Editing a nanobody against a transposase helix-turn-helix protein

The starting design is a nanobody (VHH) modelled against a putative transposase helix-turn-helix domain-containing protein from Microaerobacter geothermalis. All structures and binding outcomes here come from computation, not measurement.

Target: MLVQKGFKYRLRPTKEQKQKLLQHGGNARFVYNYFLKQNIDYYNKTNKFKFYYELATSLPKLKQELPFLKESFSQSLQMVTRHLDKALKDSFKKEKGFPSFKKKHFLNDSFTCPQKYRLGNGFVFIPKIGEVKWIKHRPLEGKPKSITISQDGNNWYCFRRFKC

Starting nanobody: QVQLQESGGGLVQPGGSLRLSCAASGDISKINNWGWYRQSPGKQRELVATITEEGFKIHVYSVKGRFTISRENAKNAWYLQMNSLKPEDTGVYYCHAQHRRTDGSWGQGTQVTVSS

Structure prediction before any mutation:
């Protein structure tokens, strides 16, 4: 899991944008859970895990089999494989526990955009969603490495990450 | 908060068996993975086995076939059956409960010593 460093902005999406946020968050959860289950089965057979490179290279075939995944920004789905990779490695080396399956009813879905987002005065542009206004404006401070969009109950937030 | 208490450690000869138990109390509804870790002298704590809320089990290679994790949901307890114990299994064994949104909880540890 990447350590977040930066500012949190509450989003003010339109109705259509909220539906797309829900879809993007759900797709990220689906891909995470899909690869976690695959990895448990693979480890039990082989004593090995599949990490980022192998997981990411299988994404195009998965998207062909499950077309709803094409509605997400493809690099955001690739970030899911990096997050699972880190979670697996951390469970063995950093005493973080084994990664858990994600649940829809917790209303805490998230996805990360590593590029092609834009930050403007009063909005964030998110690929395949558009310019989403935020409720509380703060001065822009540099260019982050990525942004993470996360759900907390009925609200959505944008976090700016400056990880080196 | 979740409180964890291990039991079942002790001194055993090579080839012997032990069964570790972990009992959980407090806010147990937030637990979604149940595990055992161990710490050998001079080494970092390492995963031994874990079980997910869906019932999937992971055992590390060094204990596969010898150790078995299990969980008893009705008692909020999980166990580590350790068979064919070897001297390299010596260490302090900790139970671990992973929480969904926060750092997990750890037991205080129980000593397992495998020696003649």
């Amino acid at each position: 899991m990447l350590v977040q460093k930066g500012f949190k902005y509450r989003l003010r999406p339109t109705k259509e944008q909220k539906q797309k946020l829900l879809q993007h968050g759900g797709n990220a959860r689906f891909v995470y859970n899909y690869f976690l289950k695959q990895n448990i089965d693979y480890y039990n057979k082989t004593n090995k895990f599949k990490f980022y490179y192998e997981l990411a290279t299988s994404l195009p075939k998965l998207k062909q089999e499950l077309p709803f995944l094409k509605e997400s920004f493809s690099q955001s789905l690739q970030m899911v494989t990096r997050h699972l990779d880190k979670a697996l490695k951390d469970s063995f080396k950093k005493e973080k526990g084994f990664p858990s399956f994600k649940k829809k009813h917790f209303l805490n879905d998230s996805f990360t955009c590593p590029q092609k987002y834009r930050l403007g005065n009063g909005f964030v542009f998110i690929p395949k969603i558009g310019e989403v206004k935020w409720i509380k404006h703060r001065p822009l401070e540099g260019k982050p490495k990525s942004i993470t969009i996360s759900q907390d109950g009925n609200n959505w937030y944008c976090f700016r990450r400056f990880k080196c | 908060q979740v409180q964890l208490q291990e039991s079942g450690g002790g001194l055993v000869q090579p080839g012997g068996s032990l069964r570790l138990s972990c009992a959980a109390s407090g806010d147990i509804s937030k637990i979604n993975n149940w595990g055992w870790y161990r710490q050998s002298p001079g080494k970092q704590r390492e995963l031994v086995a874990t079980i997910t809320e869906e019932g999937f089990k992971i055992h590390v290679y060094s204990v596969k076939g010898r150790f078995t994790i299990s969980r008893e949901n009705a008692k909020n307890a999980w166990y580590l059956q350790m068979n064919s114990l070897k001297p390299e299994d010596t260490g302090v064994y900790y139970c671990h409960a992973q929480h969904r949104r926060t750092d997990g909880s750890w037991g205080q540890g129980t000593q397992v010593t495998v020696s003649s």

Numbering is sequential along each chain, with no antibody scheme. The binder's CDR2 lies against a target helix bearing K37, I40, Y43 and N44, and reaches target F98, F101 and K103 in a long loop. CDR1 hydrogen-bonds to that loop, and CDR3 touches target F106. The framework also takes part: binder L47 and V60 rest on target F92, and binder R45 forms a salt bridge with target E95. This design is the initial running best. Edits always name binder residues.

1. The first mutant carries Q98D and R100W, both in CDR3. Q98 only grazes the target loop between K96 and S100, while R100 rests on target F106. It is predicted to bind far worse than the start. Binder W100 spreads over target S100, F101, K103 and F106, and D98 remains on the fringe. More contact does not ensure a better prediction, and these contacts leave the drop unexplained.

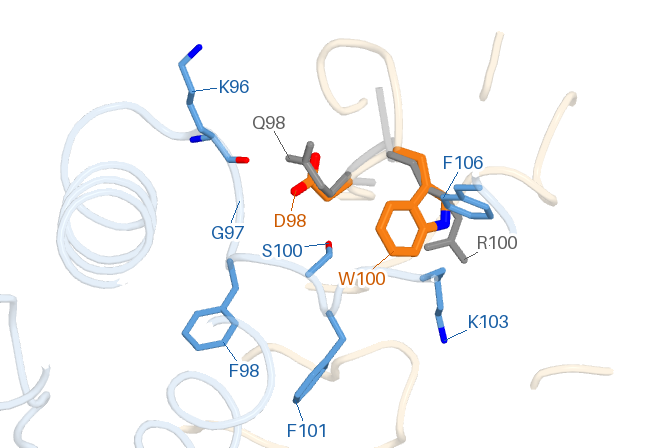
Q98D and R100W near target K96, F98, S100, F101, K103 and F106, with old side chains gray, new ones orange and target residues blue. Here and below, any dashes link polar atoms that lie close in one sampled model; the text counts only contacts that most of the models share.

2. Next come N32D in CDR1 and F56Y in CDR2. N32 hydrogen-bonds to target S100, and F56 sits against target K37, I40 and F101. The pair comes out ahead in the prediction and becomes the running best. Both positions keep their partners, and binder D103 gains a salt bridge to target K96. Added negative charge may suit this lysine-rich surface, though neither edit can be credited alone.

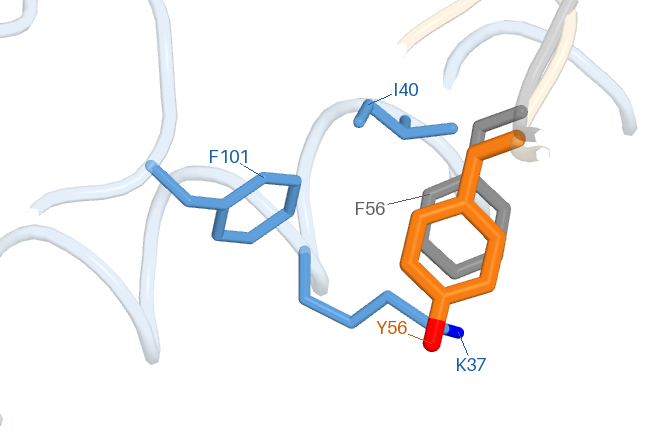
F56Y beside target K37, I40 and F101.

3. N33R is paired with Y56G. In CDR1, N33 hydrogen-bonds to target S100 and the backbone of P99, while Y56 covers target K37, I40 and F101. This mutant is expected to be a much weaker binder. It has no reliable modelled pose, so there are no new contacts to read. Glycine removes the ring entirely and arginine may be too long for the asparagine's spot; either could be responsible.

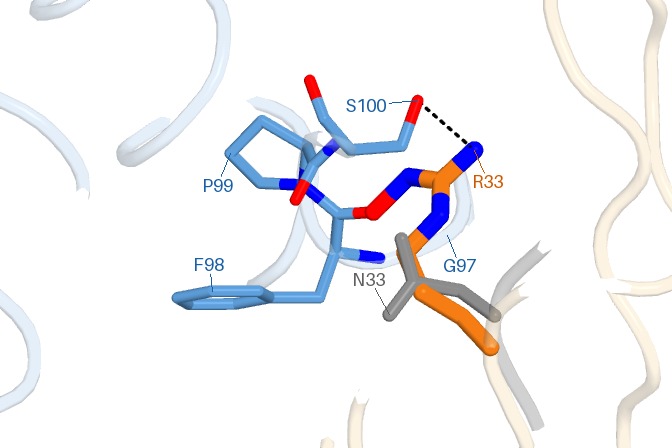
N33R with target G97, F98, P99 and S100.

4. E53R and R100D reverse two charges. E53, in CDR2, has a salt bridge with target K103, and binder R100 leans on target F106. The prediction hardly moves, and the running best stays. R53 finds no lasting partner, D100 just brushes target F106 and N108, and binder Y37 loses a hydrogen bond to the backbone of target S91. Both original side chains appear dispensable, unless opposing effects cancel.

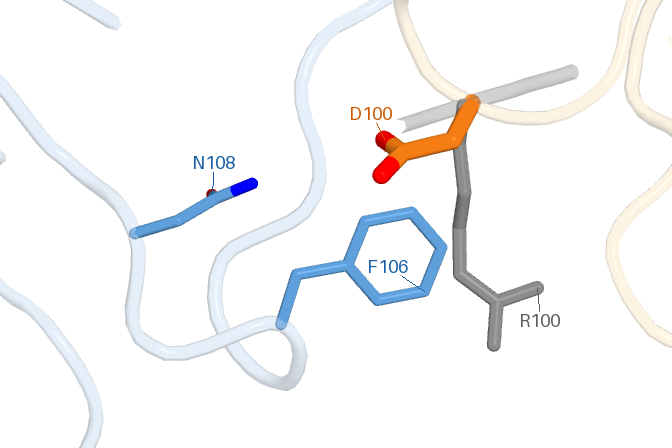
R100D near target F106 and N108.

5. N33Y and E53W put aromatic rings in place of N33, which bonds to target P99 and S100, and E53, which pairs with target K103. The combination is expected to hurt badly, and the model cannot place the binder with confidence. Since E53 has just been replaced at no apparent cost, position 33 is the likelier problem, although tryptophan's bulk could matter too.

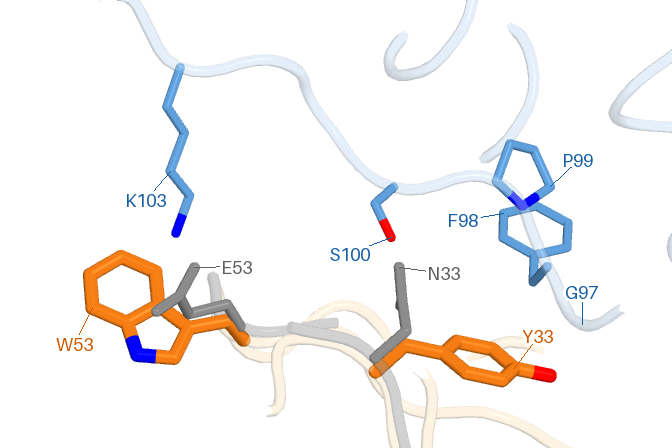
N33Y and E53W with target G97, F98, P99, S100 and K103.

6. Both E54K and Y56V fall in CDR2. E54 touches target F101 and forms a salt bridge with target K103; Y56 contacts target K37, I40 and F101. This mutant comes out far behind in the prediction, again without a trustworthy pose. Lysine would face another positive charge, and valine is probably too short to cover the ring's patch.

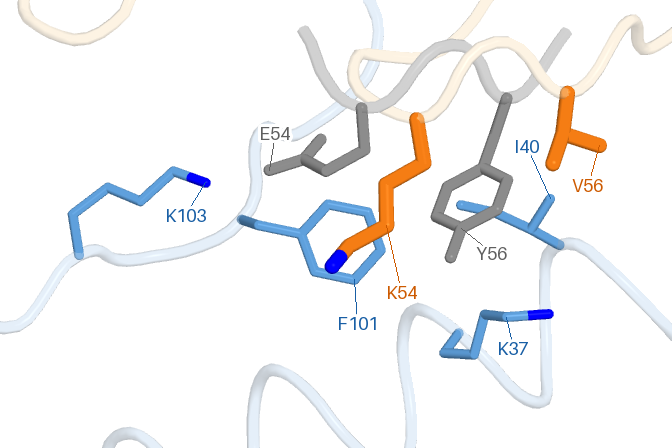
E54K and Y56V with target K37, I40, F101 and K103.

7. D32L replaces the side chain hydrogen-bonded to target S100, and Y56W changes the ring against target K37, I40 and F101. The mutant is predicted to bind worse. L32 touches target S100 and F106 without the hydrogen bond, W56 keeps the same neighbours, and binder Y37 loses its bond to target S91. The lost polar contacts or the larger ring could account for it.

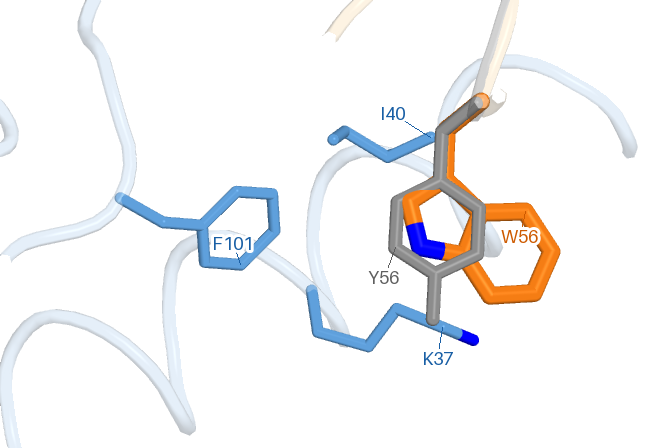
Y56W beside target K37, I40 and F101.

8. E53S comes with H96Y in CDR3. E53 pairs with target K103, and H96 lies at the edge of target K96 and G97. Predicted binding is about level, so neither edit is kept. S53 hydrogen-bonds to target K103 and Y96 settles on target G97. Meanwhile binder N33 loses its bond to target S100, and binder D103 its salt bridge to target K96, so gains and losses may offset.

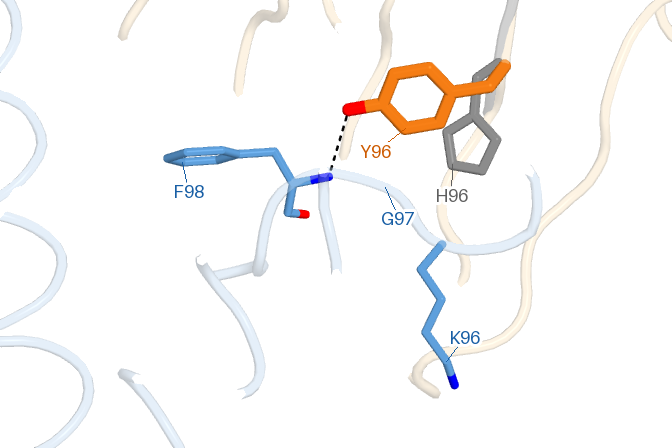
H96Y near target K96, G97 and F98.

9. Y56M and I58F alter two CDR2 side chains facing the helix. Y56 meets target K37, I40 and F101, and I58 nestles among target I40, Y43, F49 and F98. A much weaker binder is expected. M56 keeps the tyrosine's partners, while F58 gives up target I40 and reaches F92. Binder K64 gains contact with target N44, but binder Y37 loses its bond to target S91. Flexible methionine may replace a flat ring poorly, or phenylalanine may crowd the hydrophobic cluster.

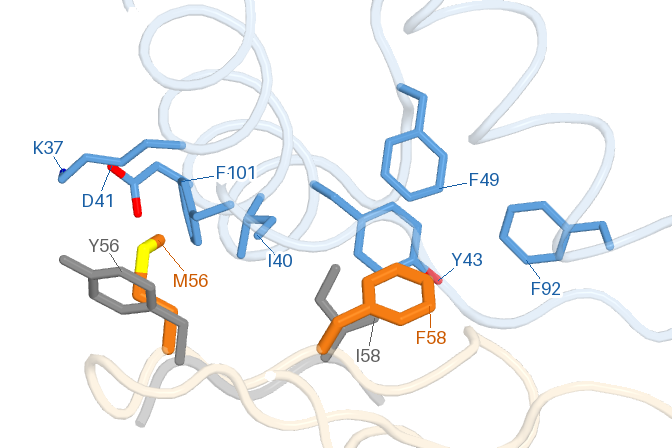
Y56M and I58F among target K37, I40, Y43, F49, F92 and F101.

10. Here the edits are I58L and Q98K. I58 touches target I40, Y43, F49 and F98, and binder Q98 now hydrogen-bonds to the backbone of target G97. This mutant is predicted to bind better and takes over as the running best. L58 keeps the aromatic partners but leaves target I40. Binder K98 lies along target G97 and F98 and bonds to the F98 backbone, while binder D103 fits more closely against target K96. Lysine's reach to the backbone or leucine's shape could explain the gain.

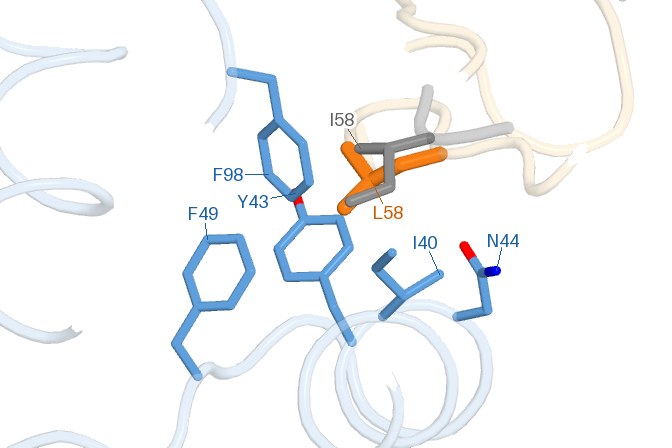
I58L with target I40, Y43, N44, F49 and F98.

11. W34V in CDR1 is combined with E53R. W34 has no consistent target contact, and E53 by now only skims target K103. Together they are expected to help, and both are carried forward. Neither new side chain holds on to the target. Instead, binder R45 regains its salt bridge to target E95, T52 meets target F98, and K98 bonds to the backbone of target G97. The effect looks indirect, perhaps a change in how the loops sit.

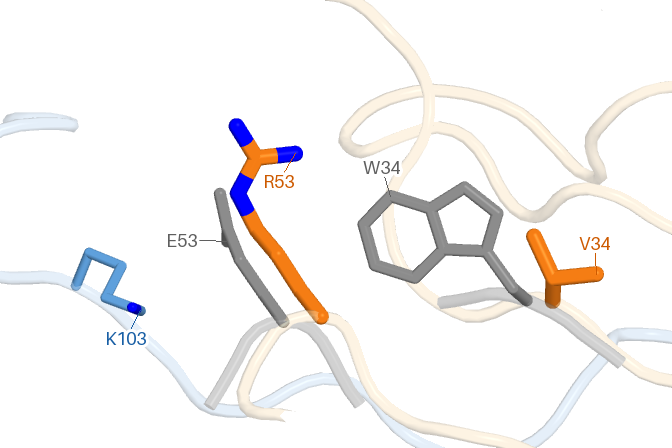
W34V and E53R, with target K103.

12. D32N and E54Q swap acids for amides. D32 bonds to target S100, and E54 contacts target F101 and K103. The mutant comes out roughly even in the prediction and is set aside. N32 keeps the hydrogen bond, Q54 keeps target F101 but loses the salt bridge, and binder Q44 gains a bond to the backbone of target K93. Polarity may matter more than charge at these positions.

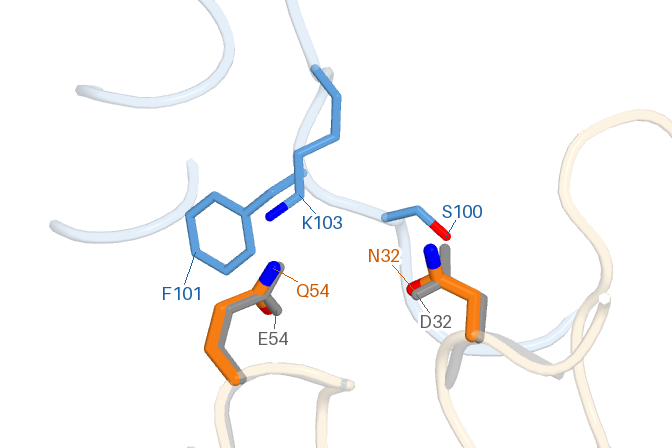
D32N and E54Q with target S100, F101 and K103.

13. D32T and E54F revisit the same acids, with D32 bonded to target S100 and E54 against target F101 and K103. This time the pair is expected to hurt. T32 still bonds to target S100, F54 lies against target F101 and K103, and binder T52 loses target F98. Since losing the charge was tolerated before, the ring's bulk or threonine's branching is a likelier cause.

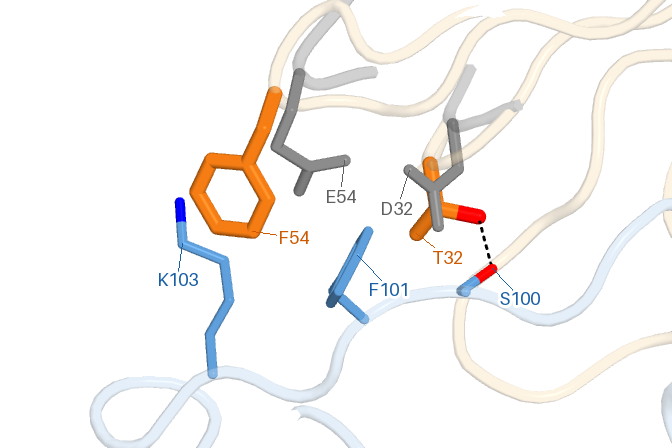
D32T and E54F with target S100, F101 and K103.

14. R101G and T102D change CDR3 residues that have no regular contact with the target. No real difference in binding is predicted, and the running best stands. The replacements also stay clear of the target, which probably explains the indifference.

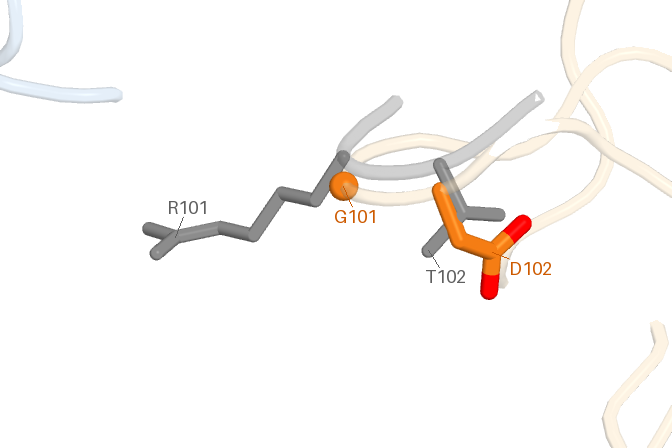
R101G and T102D, with no target residue close enough to draw.

15. N33D is joined by D103E in CDR3. N33 now bonds to the backbone of target F98 and P99, and binder D103 pairs with target K96. Despite the conservative chemistry, the mutant is predicted to bind far worse. D33 shifts to target S100 and E103 loses the salt bridge. Binder Y37 also lets go of target S91 and E95, and T52 of target F98. Aspartate lacks asparagine's amide hydrogens and cannot donate to backbone carbonyls, a plausible cause, though the longer E103 may share the blame.

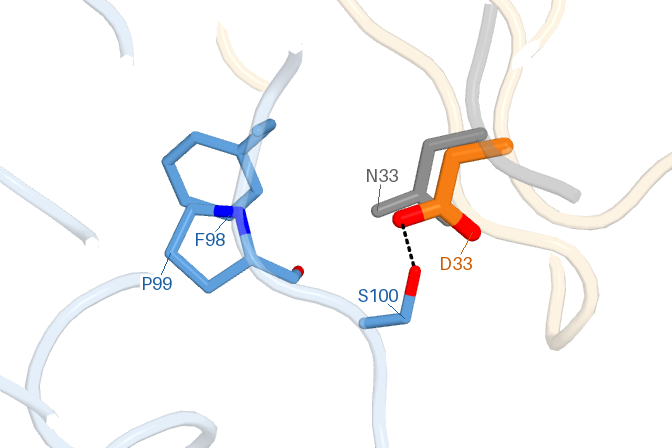
N33D with target F98, P99 and S100.

16. V34R and R100S replace V34, which makes no lasting target contact, and R100, which rests on target F106. Predicted binding is essentially unchanged, so neither is adopted. R34 stays off the target and binder S100 only brushes target K103. That lysine's salt bridge passes from binder E54 to D32, which also moves closer to target S100, and binder Y37 meets target G97. The acids may be able to cover for each other.

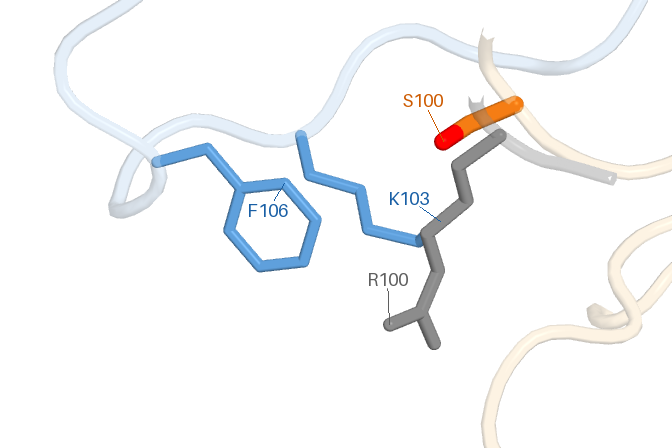
R100S near target K103 and F106.

The best design overall is mutant 11, which carries N32D, W34V, E53R, F56Y, I58L and Q98K. It has a confidently modelled interface and is predicted to bind far better than the start.

Final nanobody: QVQLQESGGGLVQPGGSLRLSCAASGDISKIDNVGWYRQSPGKQRELVATITREGYKLHVYSVKGRFTISRENAKNAWYLQMNSLKPEDTGVYYCHAKHRRTDGSWGQGTQVTVSS

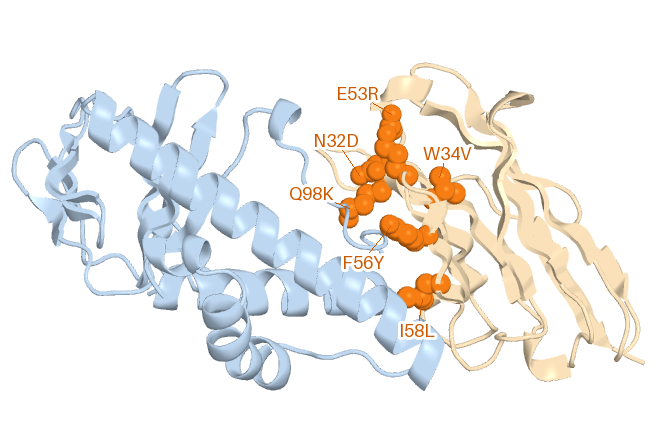
The whole final complex, with the target pale blue, the binder pale orange and side chains that differ from the start as orange spheres.

Because edits came in pairs, what this target wants at any one position is an inference. Against its helix and nearby aromatics, the predictions favor a single aromatic ring at binder position 56, covering target K37, I40 and F101, and a medium aliphatic side chain at 58, among target Y43, F49 and F98. Along the target loop from K96 to K103, they favor hydrogen bonding: asparagine at binder 33 and lysine at 98 for the backbone, aspartate or asparagine at 32 for target S100, glutamate or glutamine at 54 beside target F101, and aspartate at 103 for target K96. Framework Y37, R45, L47, V60, Y61, K64 and W106 complete the modelled interface but were never varied.

Binder positions 34, 53, 101 and 102 look more forgiving, and 100 accepts small polar residues. The predictions argue against replacing N33, using anything but phenylalanine or tyrosine at 56, or putting lysine at 54. Mutants that add large rings at 53, 54, 58 or 100 all come out behind as well, even where the ring touches more of the target.